Q: The target is a phage tail protein from Paraburkholderia, possibly one domain of it, and the binder is a nanobody. Residues are numbered sequentially along each chain.
Target sequence: MALKKEILIAAVGAPATIHRVDSVTINKLGNTTVANISSFYSTSALSQGLQPLAQISMPLEGLPAKGQDAWEFAEAALAAAAPDGETVEAVIGQQGVDRYIFASAEILDL
Starting binder sequence: EVQLVESGGGLVQAGGSLRLSCVASGITLNNGGTAWYRQPPGNERDWVATIYRGEPFYADSVKGRFTVSRDNAKNTLYLQMNSLEPEDTATYYCWDYRRQIWGQGTLVTVSS
Every effect discussed here is computed, read from predicted structures and scored at the binding interface, not measured. I'm planning to introduce N31L+G32A. What happens to binding?

A: Predicted binding decreases, by a large margin, so the starting design remains the running best. Both positions are in CDR1. N31 has no steady contact with the target, and G32 only grazes the target's E89. The variant's predicted pose is too uncertain to read new contacts from, and the old ones are too slight to explain so large a drop.

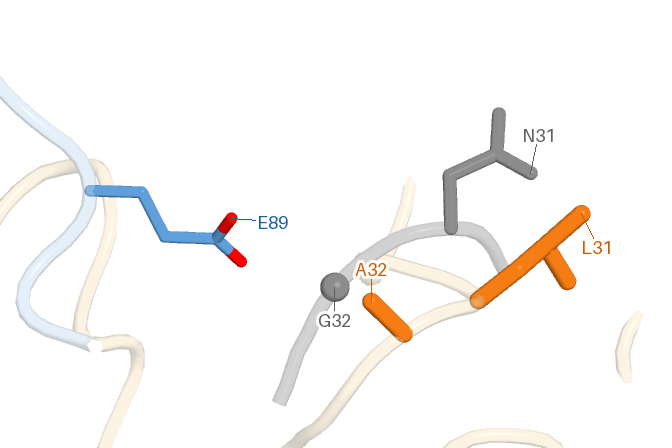
Close-up of N31L+G32A laid onto the earlier design's pose, near target E89, with old side chains gray, new ones orange and target residues blue. Here and below, any dashes link polar atoms that lie close in one sampled model; only those that persist from model to model count as bonds in the text.

Q: What does F57M+Y97N do to binding?

A: It is predicted to weaken binding severely, and neither swap is kept. F57, in CDR2, packs against the target's G13. Y97, in CDR3, covers the target's E6, I7, L8, A90 and V91, and its backbone hydrogen-bonds with the backbone of A90. The variant's own contacts can't be trusted. A likely factor is that N97 is small and polar, a poor replacement for a broad aromatic ring over I7 and L8, though F57M may share the blame.

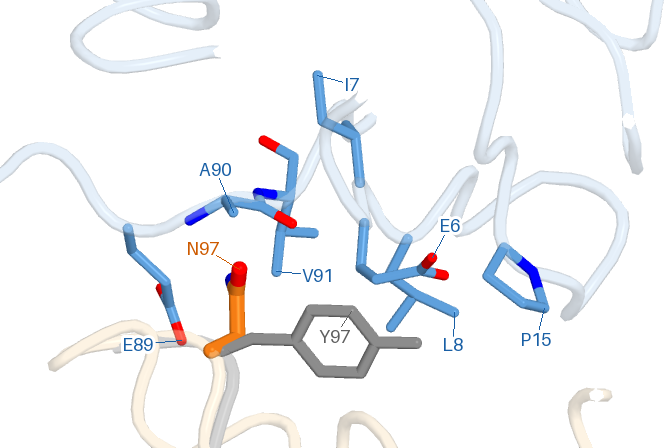
Close-up of Y97N laid onto the earlier design's pose, with target residues including E6, I7, L8 and A90.

Q: Does G33D+R98I hurt the binder's binding?

A: Yes, the predictions show a large loss, and the starting design stays in place. G33, in CDR1, lightly touches the target's E89, and R98, in CDR3, packs against that same residue. No reliable interface emerges for the variant. Charge offers a plausible reason: near the acidic E89, the pair removes a positive side chain and adds a negative one. The two effects can't be separated here.

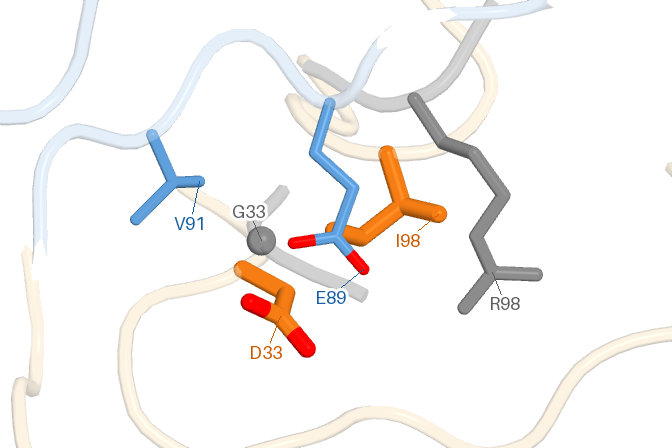
Close-up of G33D+R98I, with target residues E89 and V91.

Q: In what direction, if any, would N31R+Y52I move binding to the target?

A: Downward, and far, according to the predictions; the running best is unchanged. N31 in CDR1 has no steady target contact. Y52 in CDR2 packs on the target's L8, A10 and V91. The new pose is too doubtful to show what R31 or I52 does. Isoleucine is greasy but lacks an aromatic ring, which may matter on this patch, although R31 could also contribute.

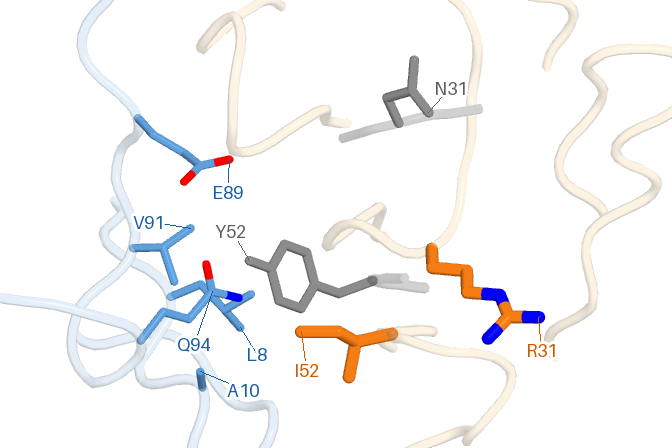
Close-up of N31R+Y52I, with target residues including L8, A10, E89 and V91.

Q: Categorise F57H+Q100L: affinity-enhancing, affinity-reducing, or affinity-neutral.

A: Predicted affinity-enhancing, by a clear step, so H57 and L100 both enter the running best. H57 in CDR2 still packs on the target's G13. In CDR3, Q100 gives up side-chain hydrogen bonds to the target's K5 and to the backbone of V88; L100 instead packs on T87 and A90. Y97 also loses its packing on V91. Perhaps a greasy side chain suits position 100 better than a polar one, but the contact changes alone don't settle the gain, and the swaps came together.

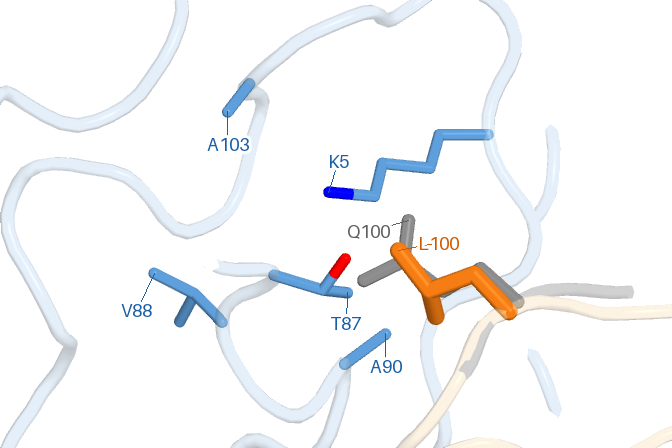
Close-up of Q100L, with target residues including K5, T87, V88 and A90.

Q: I'm planning to introduce L29F+P56T+H57G+Y97F. What happens to binding?

A: Binding is predicted to fall sharply, and none of the four is carried forward. L29 in CDR1 and P56 in CDR2 have no steady target contact. H57 packs on the target's G13, and Y97 covers E6, I7, L8 and A90. The variant yields no dependable contacts. H57G removes the side chain facing G13, which may cost something, but four simultaneous swaps leave the cause open.

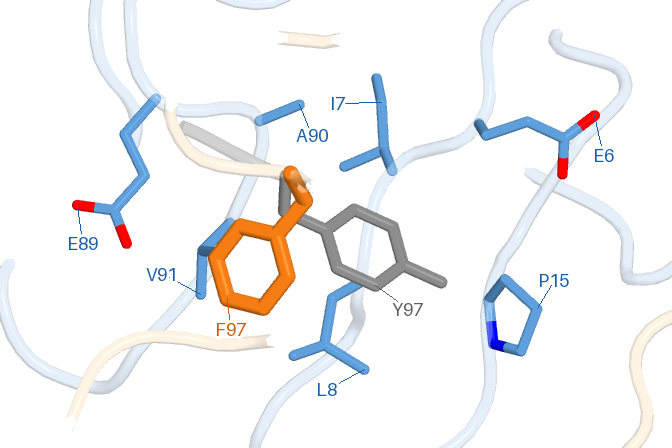
Close-up of Y97F laid onto the earlier design's pose, with target residues including E6, I7, L8 and A90.

Q: What does R98N+R99Q do to binding?

A: It weakens predicted binding greatly, so both arginines stay. This time the interface can be read. In CDR3, R98 packs on the target's E89, whereas N98 merely brushes Y41. R99's slight touch on T87 disappears with Q99. Elsewhere, W47 loses Y41 and W102 loses E6. Losing positive charge beside the acidic E89 is a reasonable explanation, though R99Q isn't tested apart.

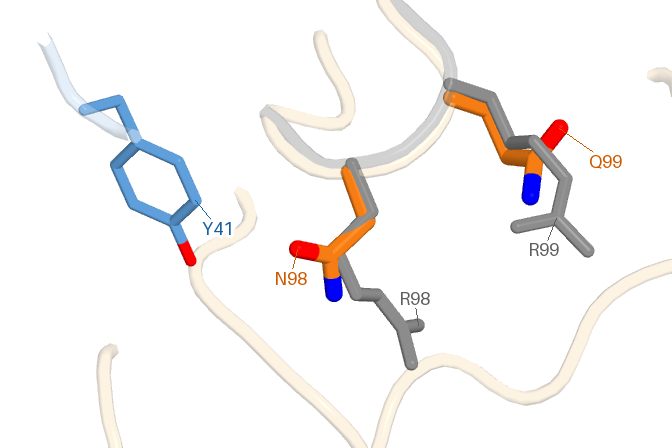
Close-up of R98N+R99Q, with the old binder laid onto the new pose and target residue Y41 drawn.

Q: Does Y52G+H57Y+Y97W+R99Q hurt the binder's binding?

A: Yes, the modelled loss is large, and the running best holds. In CDR2, Y52 packs on the target's L8, A10 and V91, and H57 on G13. In CDR3, Y97 packs on E6, I7, L8 and A90, while R99 grazes T87. The variant's placement is not trustworthy. Y52G strips away an entire aromatic side chain, a likely cost, but the other three swaps may matter too.

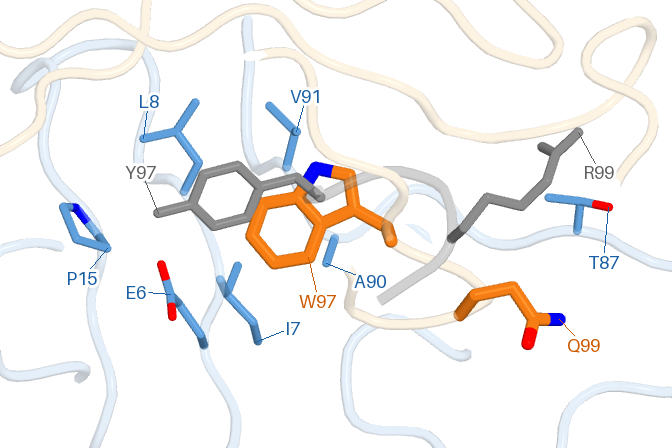
Close-up of Y97W+R99Q, with target residues including I7, L8, T87 and A90.

Q: In what direction, if any, would Y52M+Y97F+R98Q+L100V move binding to the target?

A: Steeply downward in the predictions, leaving the running best as it was. Y52 packs on the target's L8, A10 and V91; in CDR3, Y97 spans E6, I7, L8 and A90, R98 packs on E89, and L100 on T87 and A90. The model commits to no clear replacement interface. R98Q swaps a positive side chain for a neutral one facing E89, a plausible liability, but no single swap can be held responsible.

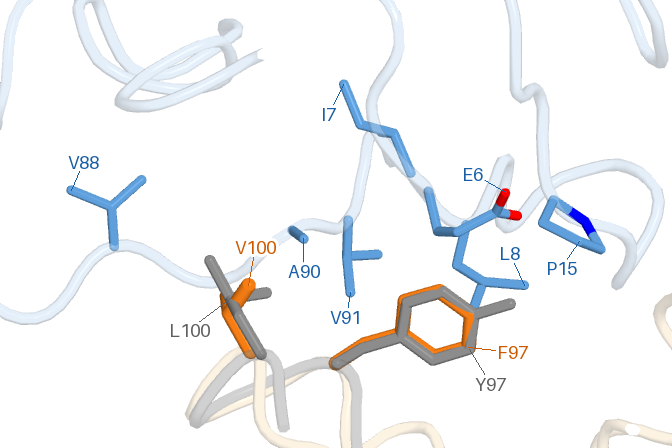
Close-up of Y97F+L100V, with target residues including I7, L8, V88 and A90.

Q: Categorise Y97F+R98K: affinity-enhancing, affinity-reducing, or affinity-neutral.

A: Affinity-enhancing by prediction, a clear improvement, and F97 and K98 join H57 and L100 in the running best. In CDR3, F97 keeps E6, I7 and L8 of the target and its backbone hydrogen bond with A90; it gains packing on P15 but loses it on A90. K98 still packs on E89. The likely logic is conservation: an aromatic ring stays over the greasy patch and a positive charge stays by E89. Which swap helps more is unknown.

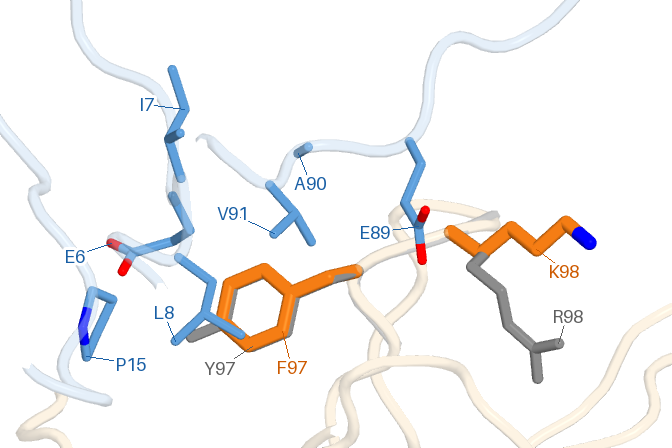
Close-up of Y97F+R98K, with target residues including I7, L8, P15 and E89.

Q: I'm planning to introduce T50R+L100Y. What happens to binding?

A: Predicted binding drops a long way, and neither swap is retained. T50 in CDR2 packs on the target's L8, and L100 in CDR3 packs on T87 and A90. What replaces those contacts is unclear, as the pose is unreliable. R50 would put a large, charged side chain where a small one meets greasy L8, a possible problem, but L100Y is an equal suspect.

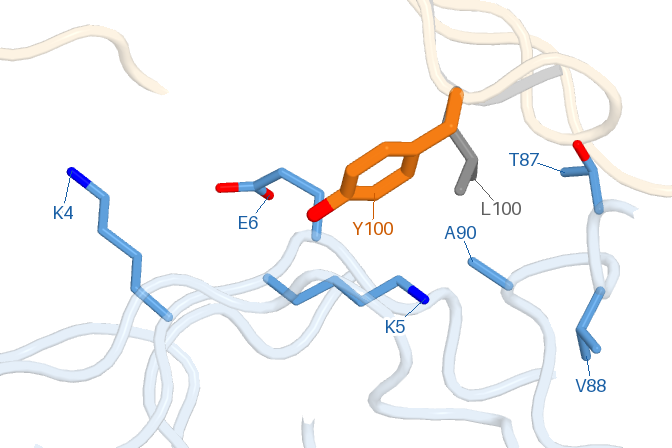
Close-up of L100Y laid onto the earlier design's pose, with target residues including K5, T87, V88 and A90.

Q: What does G32E+G33F+Y52E+R99P do to binding?

A: It weakens binding heavily in the predictions, so all four are dropped. In CDR1, G32 has no steady target contact and G33 just touches L8. Y52 packs on the target's L8, A10 and V91, and R99 grazes T87. The variant gives no interface worth reading. Y52E places a negative charge where an aromatic ring met greasy residues, which probably hurts, though the others could add to it.

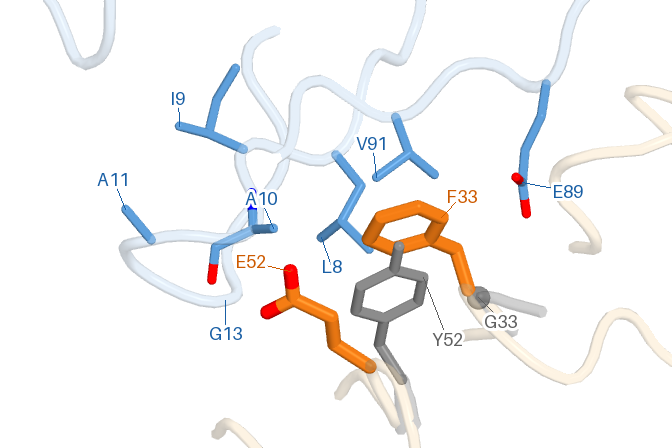
Close-up of G33F+Y52E laid onto the earlier design's pose, with target residues including L8, A10, E89 and V91.

Q: Does G32N+F97L hurt the binder's binding?

A: Yes, considerably, by prediction, and the running best keeps G32 and F97. G32 has no steady contact, while F97 packs on the target's E6, I7, L8 and P15 and pairs with A90 through the backbone. The new arrangement can't be resolved with confidence. L97 is still greasy but no longer aromatic, so the ring itself may matter; G32N remains a possible contributor.

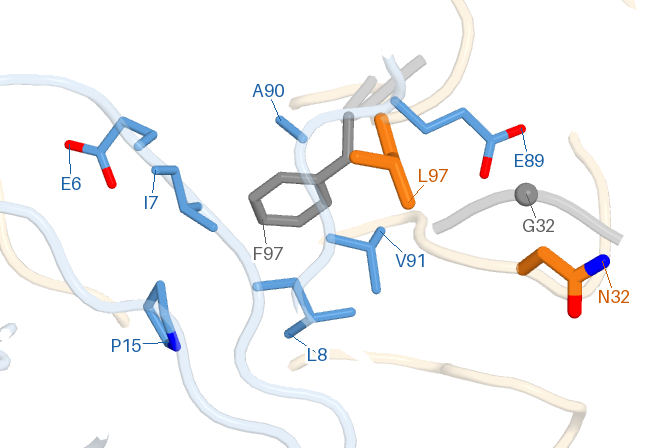
Close-up of G32N+F97L, with target residues including I7, L8, P15 and A90.

Q: In what direction, if any, would G33A+T34L+Y52F+L100P move binding to the target?

A: Upward, and clearly so, in the predictions; all four swaps enter the running best. In CDR1, A33 gains a hydrogen bond from its backbone to the target's E89, while L34, like T34, makes no steady contact. F52 keeps Y52's packing on L8, A10 and V91. In CDR3, P100 gives up L100's packing on T87 and A90. The new bond to E89 may help offset that loss, but the individual contributions are not isolated.

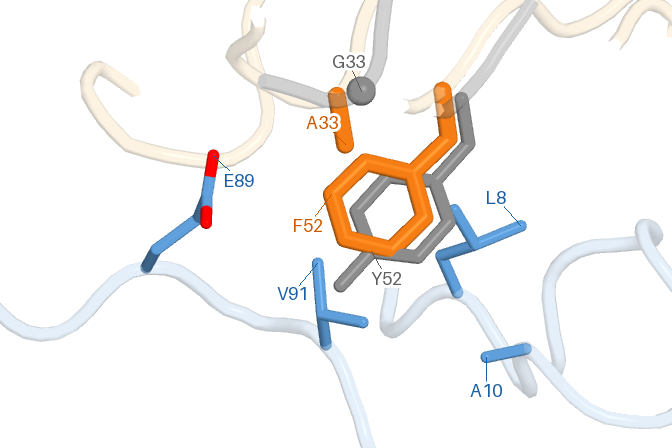
Close-up of G33A+Y52F, with target residues L8, A10, E89 and V91.

Q: Categorise F52Y+K98R: affinity-enhancing, affinity-reducing, or affinity-neutral.

A: Affinity-neutral as predicted; the running best retains F52 and K98. Y52 packs on the same target residues, L8, A10 and V91, and R98 still packs on E89. That fits the chemistry: one aromatic ring replaces another, and one positive charge replaces another.

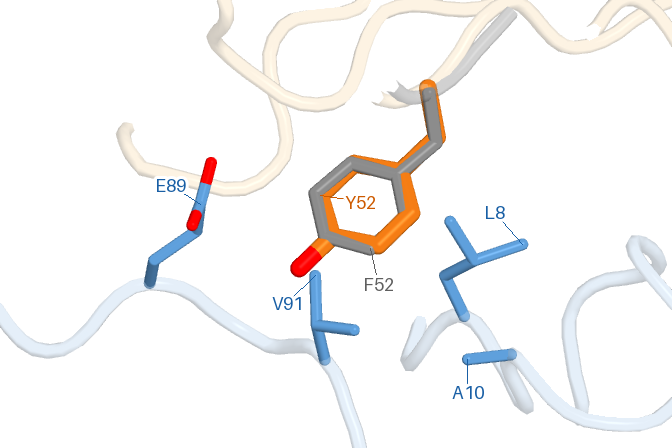
Close-up of F52Y, with target residues L8, A10, E89 and V91.

Q: I'm planning to introduce G32D+T50I+H57L+K98A. What happens to binding?

A: Binding decreases greatly in the predictions, and the running best stands. The pose is readable. D32 in CDR1 packs against the target's E89, setting two negative charges close together, while A98 loses K98's firm packing there. In CDR2, I50 keeps L8 and adds P15, and L57 still packs on G13. N30 and W47 gain hydrogen bonds to E89 and Y41, but Y37 loses P15 and F97 loses I7. The worsened charge match at E89 is the likeliest reason, though not an isolated one.

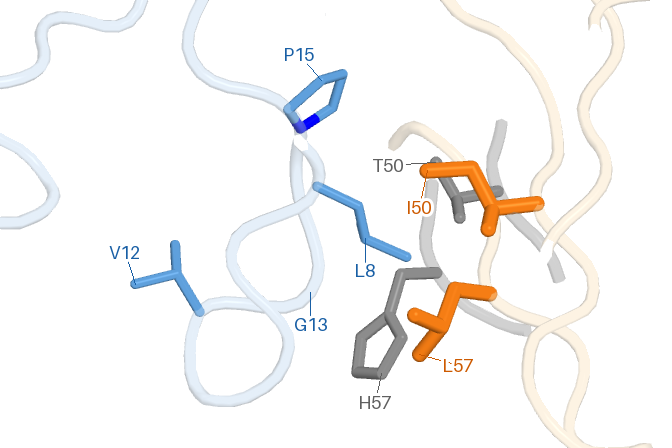
Close-up of T50I+H57L, with target residues L8, V12, G13 and P15.

Q: What does A33K+F52M do to binding?

A: It is expected to weaken binding markedly, so A33 and F52 stay. A33's backbone hydrogen-bonds to the target's E89, and F52 packs on L8, A10 and V91. The variant's contacts are too uncertain to interpret. F52M gives up the aromatic ring, a plausible cost, but A33K can't be ruled out.

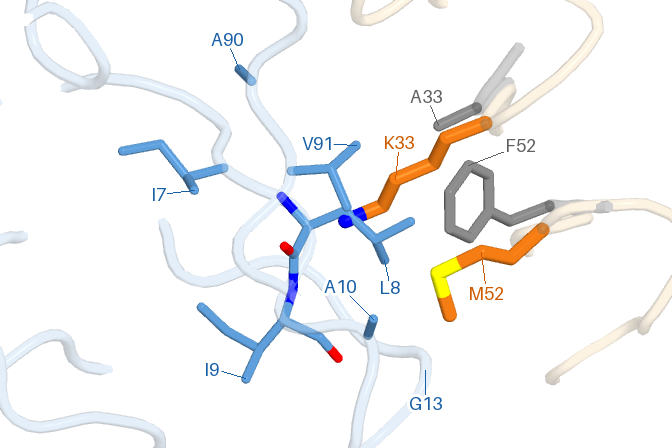
Close-up of A33K+F52M laid onto the earlier design's pose, with target residues including L8, A10, A90 and V91.

Q: Which design finishes best, and what does this target want from a binder?

A: The best is the running best that carries G33A+T34L+Y52F+F57H+Y97F+R98K+Q100P relative to the start, and its predicted binding is far stronger than the starting design's.
Final binder sequence: EVQLVESGGGLVQAGGSLRLSCVASGITLNNGALAWYRQPPGNERDWVATIFRGEPHYADSVKGRFTVSRDNAKNTLYLQMNSLEPEDTATYYCWDFKRPIWGQGTLVTVSS

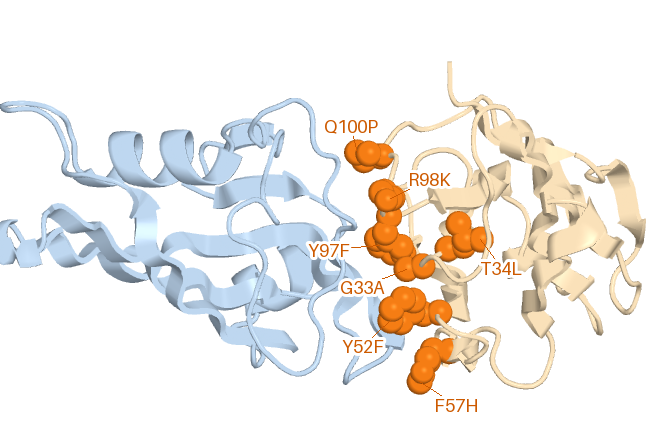
The whole final complex, target pale blue and binder pale orange, with side chains that differ from the start as orange spheres.

The predictions favor an aromatic ring at binder positions 52 and 97, over the target's greasy patch around I7, L8, A10 and V91. Phenylalanine and tyrosine both serve at each; every non-aromatic tried there sits in a losing variant, as does W97. Position 98 favors a positive side chain, lysine or arginine, facing the target's E89; neutral replacements all appear in losing variants.

Beside E89, A33 fits well, while acidic residues at 32 or 33 look risky, though never tested alone. Position 57 accepts phenylalanine or histidine against G13. T50 is best left alone on present evidence, since both replacements came in losing combinations. Position 100 is less clear: glutamine, leucine and proline all occur in successful designs, even as contacts there disappear, so contact count is a poor guide at that spot. Above all, keep the rings and the positive charge, and treat lessons from bundled swaps as provisional.